The target was the bacterial glycine cleavage system H protein, the lipoyl carrier of that system. Its site combined a stretch of strands and loops, where valines lay among acidic side chains, with a short, acidic helical patch.

Target sequence: MSVPTNLRYTEDHEWVKLEDGKAVIGITEFAQSELGDIVFVELPAVGDEIGAGESFGSVESVKTVSELYLPIAGKILEVNENLEDSPELVNESPYEQAWMVVVEPANEADVESLLTAEQYQEAIAE

Starting minibinder: SEEEKKRMLRAVNAKERIVARAYRGPMAEVDKIRSPRERRRLRRELERIMDAILAIFKREVRRIKAL

The predicted pose of the binder on its target:
């Protein structure tokens, strides 16, 4: 199970990549494997301001619908419009092509409180 | 065209969502069955059916992307 070492994670299986003061967010390889085939992704509007731990969207698989929770508070700068016509990218490329939102963090330092790759690996091993 | 491919993909995805929703109700009823042996048997049968249907959708998505 791939868990990139350059990302930060939540217990709800979101990942965060901090690039140039912006946070790129998606769900992990573990999350997509547990959900199964993804058939729909609902994402927020650009400009939405969302708090840490608040829902920013949802994913629908053949098994269930799961909420997506924003790892850190911030303003939505970009949404991945490719997921509208290709939701299966979440299964195929969770860390690359299937990034979900780009966020302007309310406080960049909040990323440092999230799980490291090692901590996340321990969390999903159990 | 790329716009035409996107429309075709969204149409396939919409049908897949309908099938996924139709699948989850019966699966929830199977999970209520008290006999663990019968519950597991029926769950496996539903999963096989859904896997077969998903394979059809995956093939169609691949075909459209290759146009």
């Amino acid at each position: 199970m791939s868990v990139p070492t350059n990302l930060r994670y939540t217990e709800d299986h979101e990942w965060v990549k901090l690039e140039d003061g912006k946070a790129v967010i998606g769900i992990t390889e573990f999350a997509q494997s547990e959900l199964g085939d993804i058939v729909f992704v609902e994402l927020p509007a650009v400009g939405d301001e969302i708090g840490a731990g608040e829902s920013f969207g949802s994913v629908e698989s053949v098994k269930t619908v799961s909420e997506l929770y924003l790892p850190i508070a911030g303003k939505i700068l970009e949404v991945n419009e490719n997921l509208e016509d290709s939701p299966e990218l979440v299964n195929e490329s969770p860390y690359e092509q299937a990034w979900m939102v780009v966020v302007e963090p309310a406080n960049e330092a909040d990323v440092e409180s999230l799980l490291t790759a090692e901590q996340y690996q321990e969390a999903i091993a159990e | 065209s790329e716009e035409e491919k996107k429309r075709m993909l969204r149409a396939v995805n919409a049908k897949e969502r309908i099938v996924a929703r139709a699948y989850r109700g019966p699966m929830a009823e199977v999970d209520k069955i008290r006999s663990p042996r019968e519950r597991r048997r029926l769950r496996r049968e539903l999963e096989r059916i859904m896997d077969a249907i998903l394979a059809i959708f995956k093939r169609e998505v691949r075909r459209i992307k290759a146009l």

Nobody measured binding here; all structures and outcomes were computed predictions.

The binder's first helix ran from target E84, D85 and P87, across V39 and F40, to E60 and V62. Its second helix reached target V62, D37 and E88. Each variant was made from the best binder so far, the baseline, and compared with it.

With R to K at position 17, the variant was predicted to perform far worse than the baseline. Binder R17 had lain against target V39 and F40 while forming a salt bridge with E60, and the lysine version could not be placed reliably. Since the charge was preserved, arginine's reach and flat guanidinium group probably mattered.

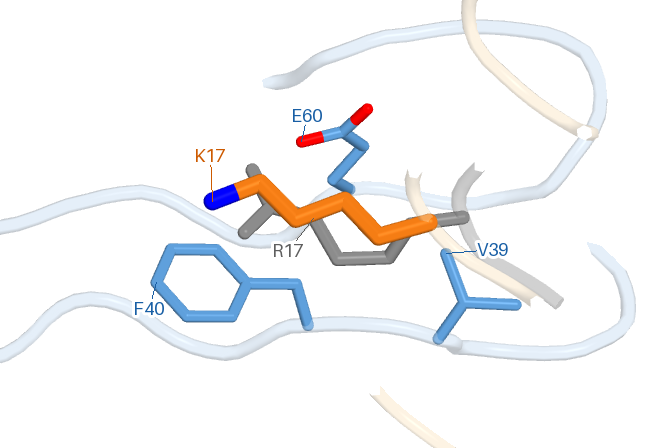
R to K at binder position 17, with the old side chain gray, the new one orange, and target V39, F40 and E60 blue. Each close-up shows one of several predicted models, with close polar atoms joined by dashes; only those that persist from model to model count as bonds in the text.

Combining R to H at position 10, A to L at 20 and L to I at 54 gave much weaker predicted binding. Binder R10 had touched target E84 and D85, while A20 and L54 met target V62. No convincing complex emerged. Leucine may have crowded V62, but the mutations were not separated.

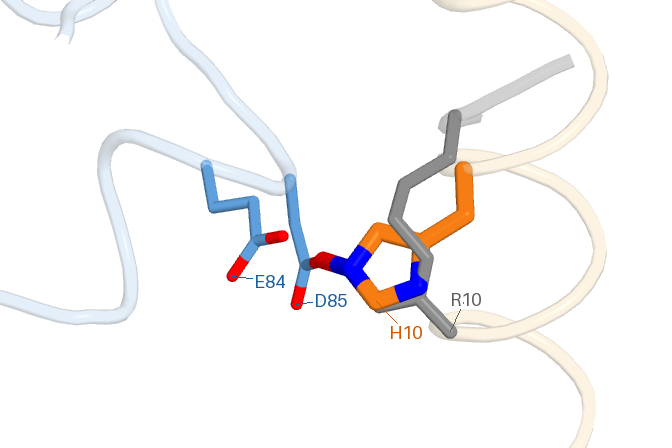
R to H at position 10, with target E84 and D85.

R to E at position 48 came out level with the baseline in the prediction and was not kept. Neither side chain engaged the target from this part of the second helix, which likely explained why reversing the charge was tolerated.

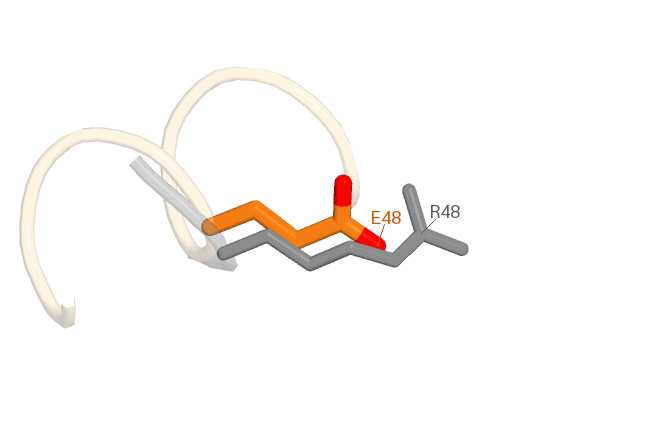
R to E at position 48, with no target residue nearby.

The variant with L to M at position 54 was expected to associate more readily, and became the baseline. Leucine had touched target V62; methionine kept that contact and also reached target D37, plausibly through its longer, flexible chain. Elsewhere, binder K65 gained a hydrogen bond to target S86, and binder R10 stopped resting on target D85.

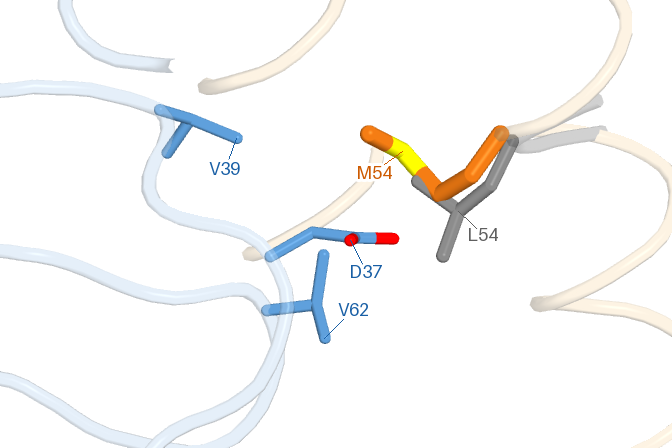
L to M at position 54, with target D37, V39 and V62.

For K to F at position 6, L to P at 9 and E to Q at 16, the computed verdict was much poorer binding. Binder K6 and L9 had leaned on target D85, and binder E16 on target V39. The variant found no dependable placement. Proline in the first helix was the natural suspect, though it was not tested alone.

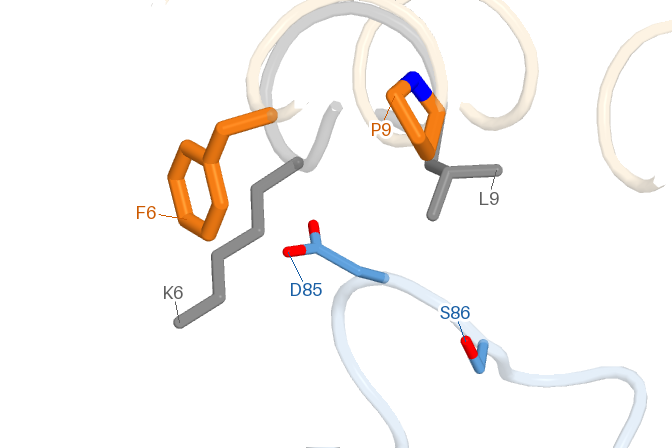
K to F at position 6 and L to P at 9, with target D85 and S86.

Carrying R to E at position 24, the binder was predicted to attach far less firmly. R24 had contacted target E60 and K63, forming a salt bridge to E60 and a hydrogen bond to the S61 backbone. Glutamate left the docking uncertain, presumably because it set one acid against another.

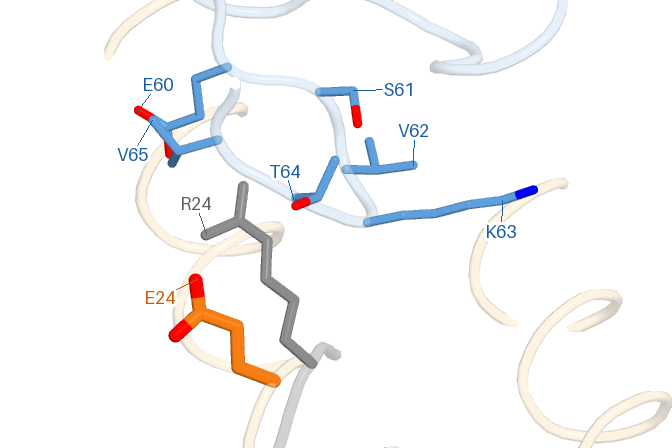
R to E at position 24, with target E60 through V65.

N to H at position 13 outperformed the baseline in the model and was carried forward. Like asparagine, histidine hydrogen-bonded to the backbone of target D85 and sat against P87, but it added a hydrogen bond to E88. Its ring, with two polar nitrogens, seemed well suited to bridging those partners. Binder R10 also picked up contact with target E84.

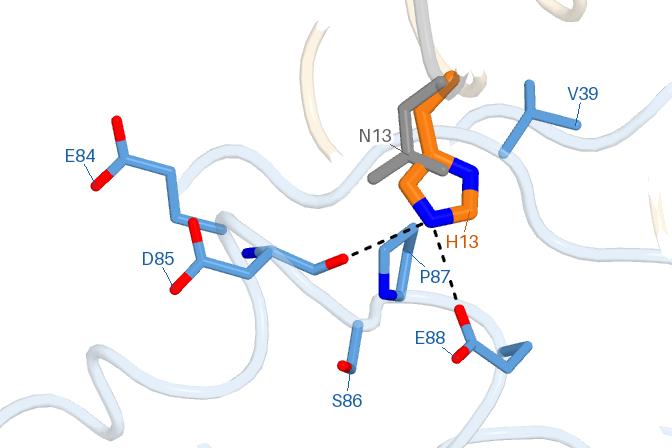
N to H at position 13, with target V39 and E84 through E88.

M to G at position 50 was predicted to bind less strongly. Binder M50 had covered target V62, and glycine gave up that contact, although binder Y23 now settled against the valine. Both lost hydrophobic burial and a floppier second helix could have contributed.

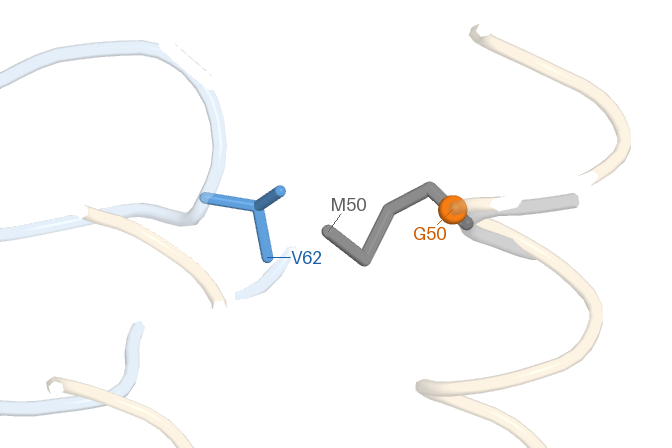
M to G at position 50, with target V62.

E to M at the binder's own position 60 fell below the baseline in the prediction. This second-helix position had no persistent contact with the target before or after, so the interface offered no explanation.

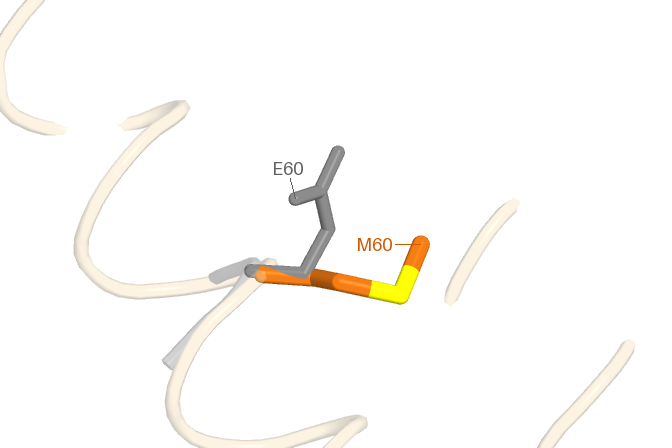
E to M at binder position 60, with no target residue nearby.

With K to D at position 15, A to P at 22 and S to D at 35, the binder was expected to associate far less readily. None of these positions, two in the first helix and one in a loop, engaged the target. Yet binder R10 lost a salt bridge to target D85, binder R24 shifted from target V62 to T64, and binder R17 pressed against target E60, suggesting an indirect disturbance.

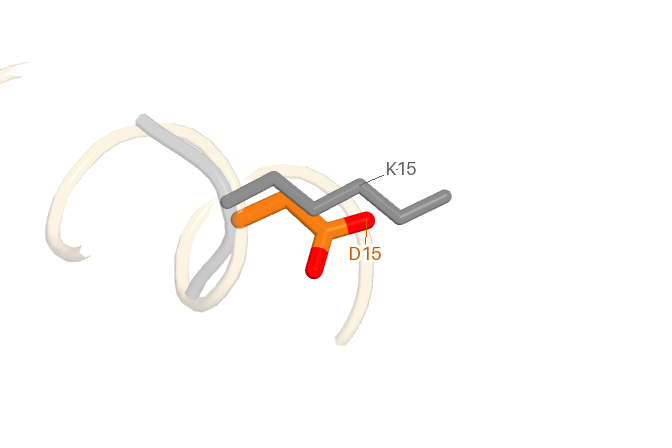
K to D at position 15, with no target residue nearby.

For A to P at position 22 alone, the computed verdict was also much worse binding. The same shifts appeared at binder R10, R17 and R24, so this proline was enough to reproduce the damage without touching the target. Lacking a backbone amide hydrogen, it probably distorted the helix that presented those arginines.

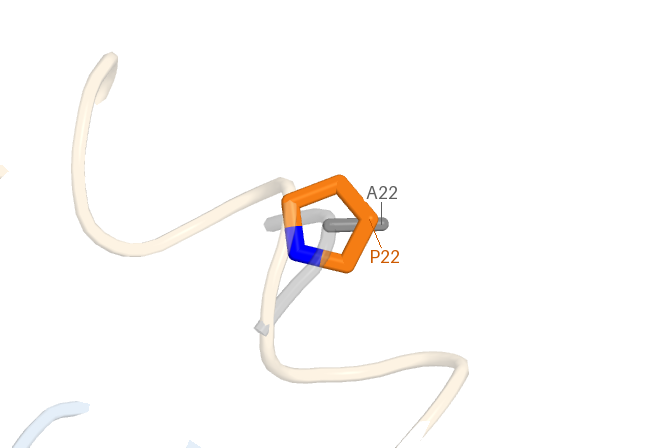
A to P at position 22, with no target residue nearby.

Carrying R to P at position 21, the binder was predicted to hold less firmly. The salt bridge to target E60 gave way to a glancing contact. Binder R24 traded packing against target V62 for a hydrogen bond to its backbone and contact with T64. This variant alone could not distinguish the lost bridge from helix strain.

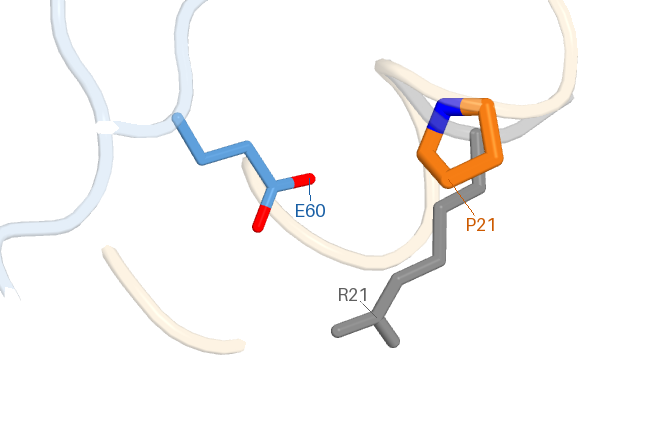
R to P at position 21, with target E60.

Together, P to L at position 26, R to K at 37 and A to E at 52 performed better in the model, and all three entered the baseline. None made lasting target contact, so contacts did not account for the gain. Replacing a helical proline may have steadied the fold, but no single mutation could be credited.

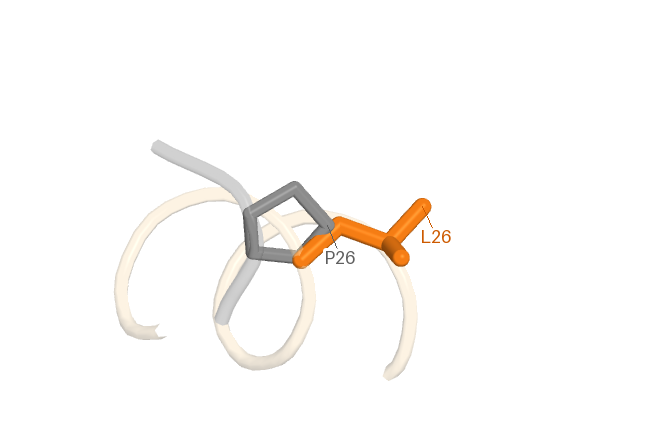
P to L at position 26, with no target residue nearby.

R to H at position 21 was predicted to bind about as strongly as the baseline, which stayed unchanged. Histidine gave up the salt bridge to target E60 at no evident cost, perhaps because binder R17 and R24 already paired with that acid. That pointed to backbone strain as the earlier proline's problem.

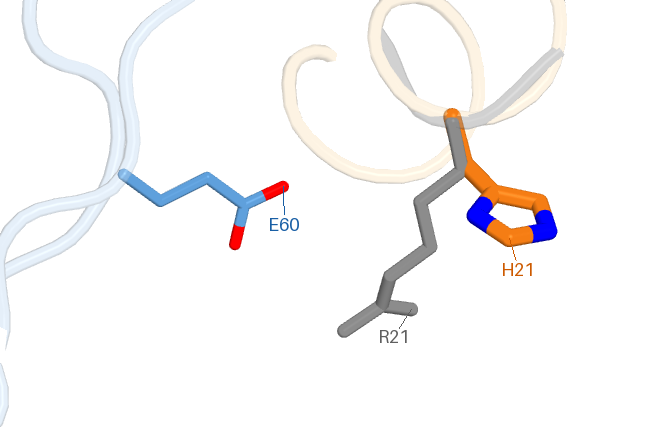
R to H at position 21, with target E60.

H to W at position 13 came out behind the baseline in the prediction. Tryptophan kept the hydrogen bond to the target D85 backbone and lay against V39, P87 and E88, but lost the hydrogen bond to E88. The larger surface apparently did not make up for histidine's polar fit.

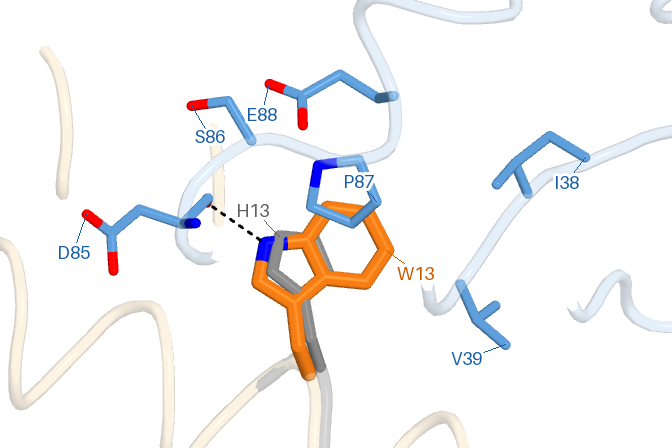
H to W at position 13, with target I38, V39 and D85 through E88.

The variant with E to V at position 16, V to R at 61 and K to H at 65 was expected to associate less readily. Binder V16 still met target V39. Binder R61 formed a salt bridge with target E88, which valine had only grazed, while H65 replaced lysine's bridge to that acid with a hydrogen bond. Binder Y23 and R24 gained contacts with target V62, but binder H13 lost its bond to the target D85 backbone. Rearranging the partners of E88 may have unsettled H13, though no one mutation could be blamed.

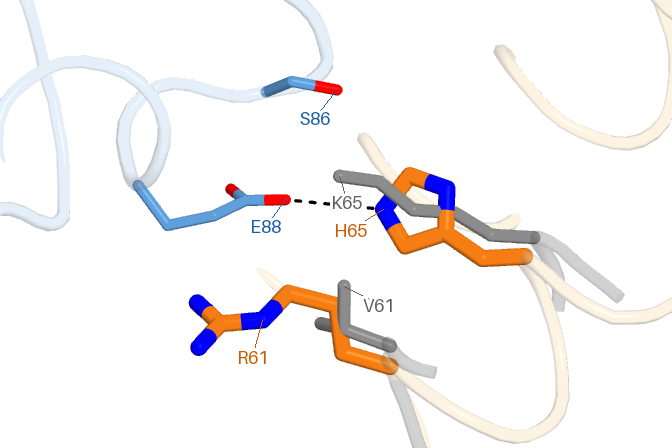
K to H at position 65 and V to R at 61, with target S86 and E88.

For E to K at position 16, the computed verdict was poorer binding. Both side chains rested on target V39, and binder Y23 gained contact with target V62, leaving the loss unexplained by contacts. Glutamate may have helped balance the strongly basic first helix.

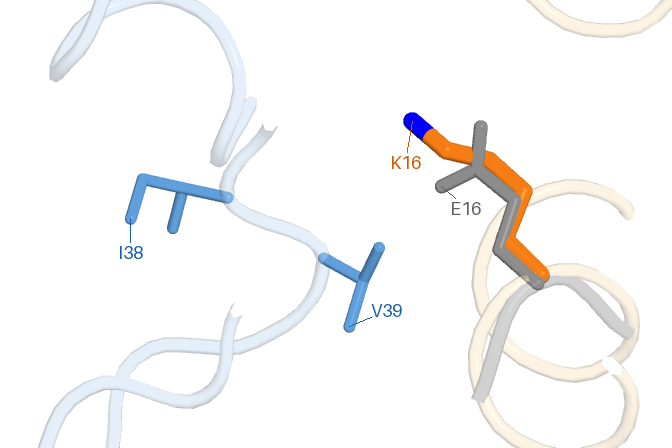
E to K at position 16, with target I38 and V39.

Carrying Y to S at position 23, the binder was predicted to attach less firmly. Either residue only brushed target V62, while binder R17 and R24 gained packing against target E60 and T64, respectively. The ring may have supported neighbouring side chains, but direct contacts did not settle the question.

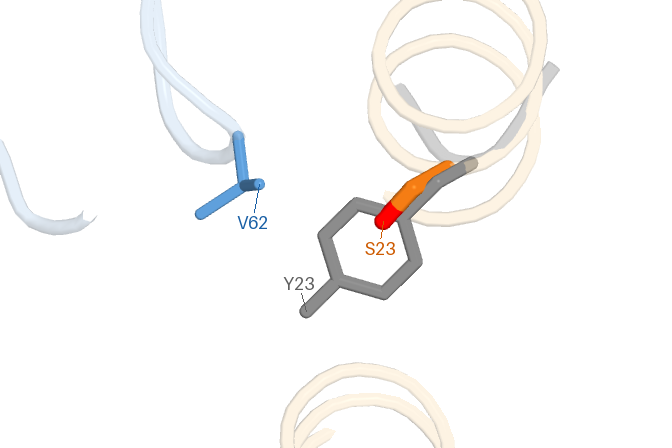
Y to S at position 23, with target V62.

R to K at position 21 performed on par with the baseline in the model and was not adopted. Lysine, like histidine, let go of target E60, again suggesting that this salt bridge was dispensable.

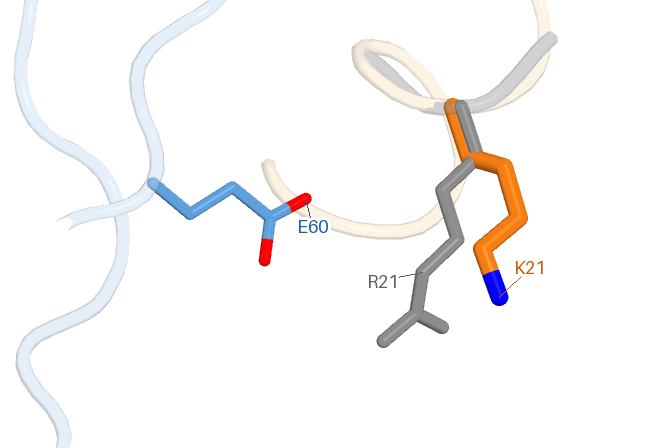
R to K at position 21, with target E60.

The best design therefore carried N to H at position 13, P to L at 26, R to K at 37, A to E at 52 and L to M at 54. It was predicted to be far better than the start, with a confidently modelled interface.

Final sequence: SEEEKKRMLRAVHAKERIVARAYRGLMAEVDKIRSPKERRRLRRELERIMDEIMAIFKREVRRIKAL

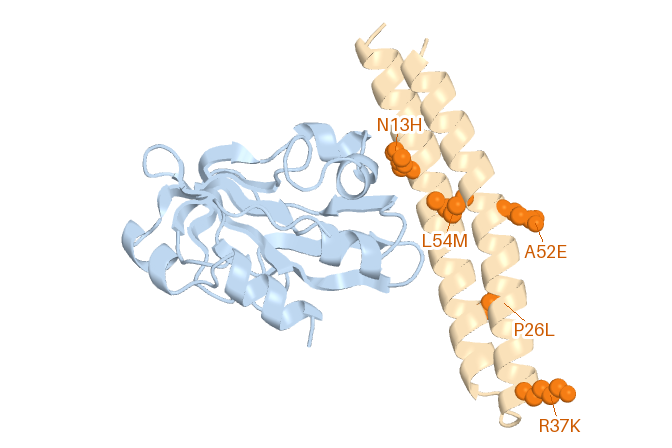
The final complex, with the target pale blue, the binder pale orange and the mutated side chains as orange spheres.

Overall, the predictions favored a binder that met the target's acids with well-placed basic and polar groups while covering its valines. On the first helix, that meant arginine at 17, over target V39 and F40, and at 24, both paired with target E60, plus histidine at 13 between the target D85 backbone and E88. Around target V62 they favored methionines at binder positions 50 and 54, with tyrosine at 23 nearby. Binder K6, L9 and R10 at target D85, A20 at target V62, and K58 and K65 at target D37 and E88 completed the interface, though none was tested alone.

Binder positions 21 and 48 tolerated some change, whereas glutamate was preferred at 16 and 60. The predictions argued against proline within the first helix, lysine at 16 or 17, an acid at 24, tryptophan at 13, and stripping down the side chains at 23 or 50.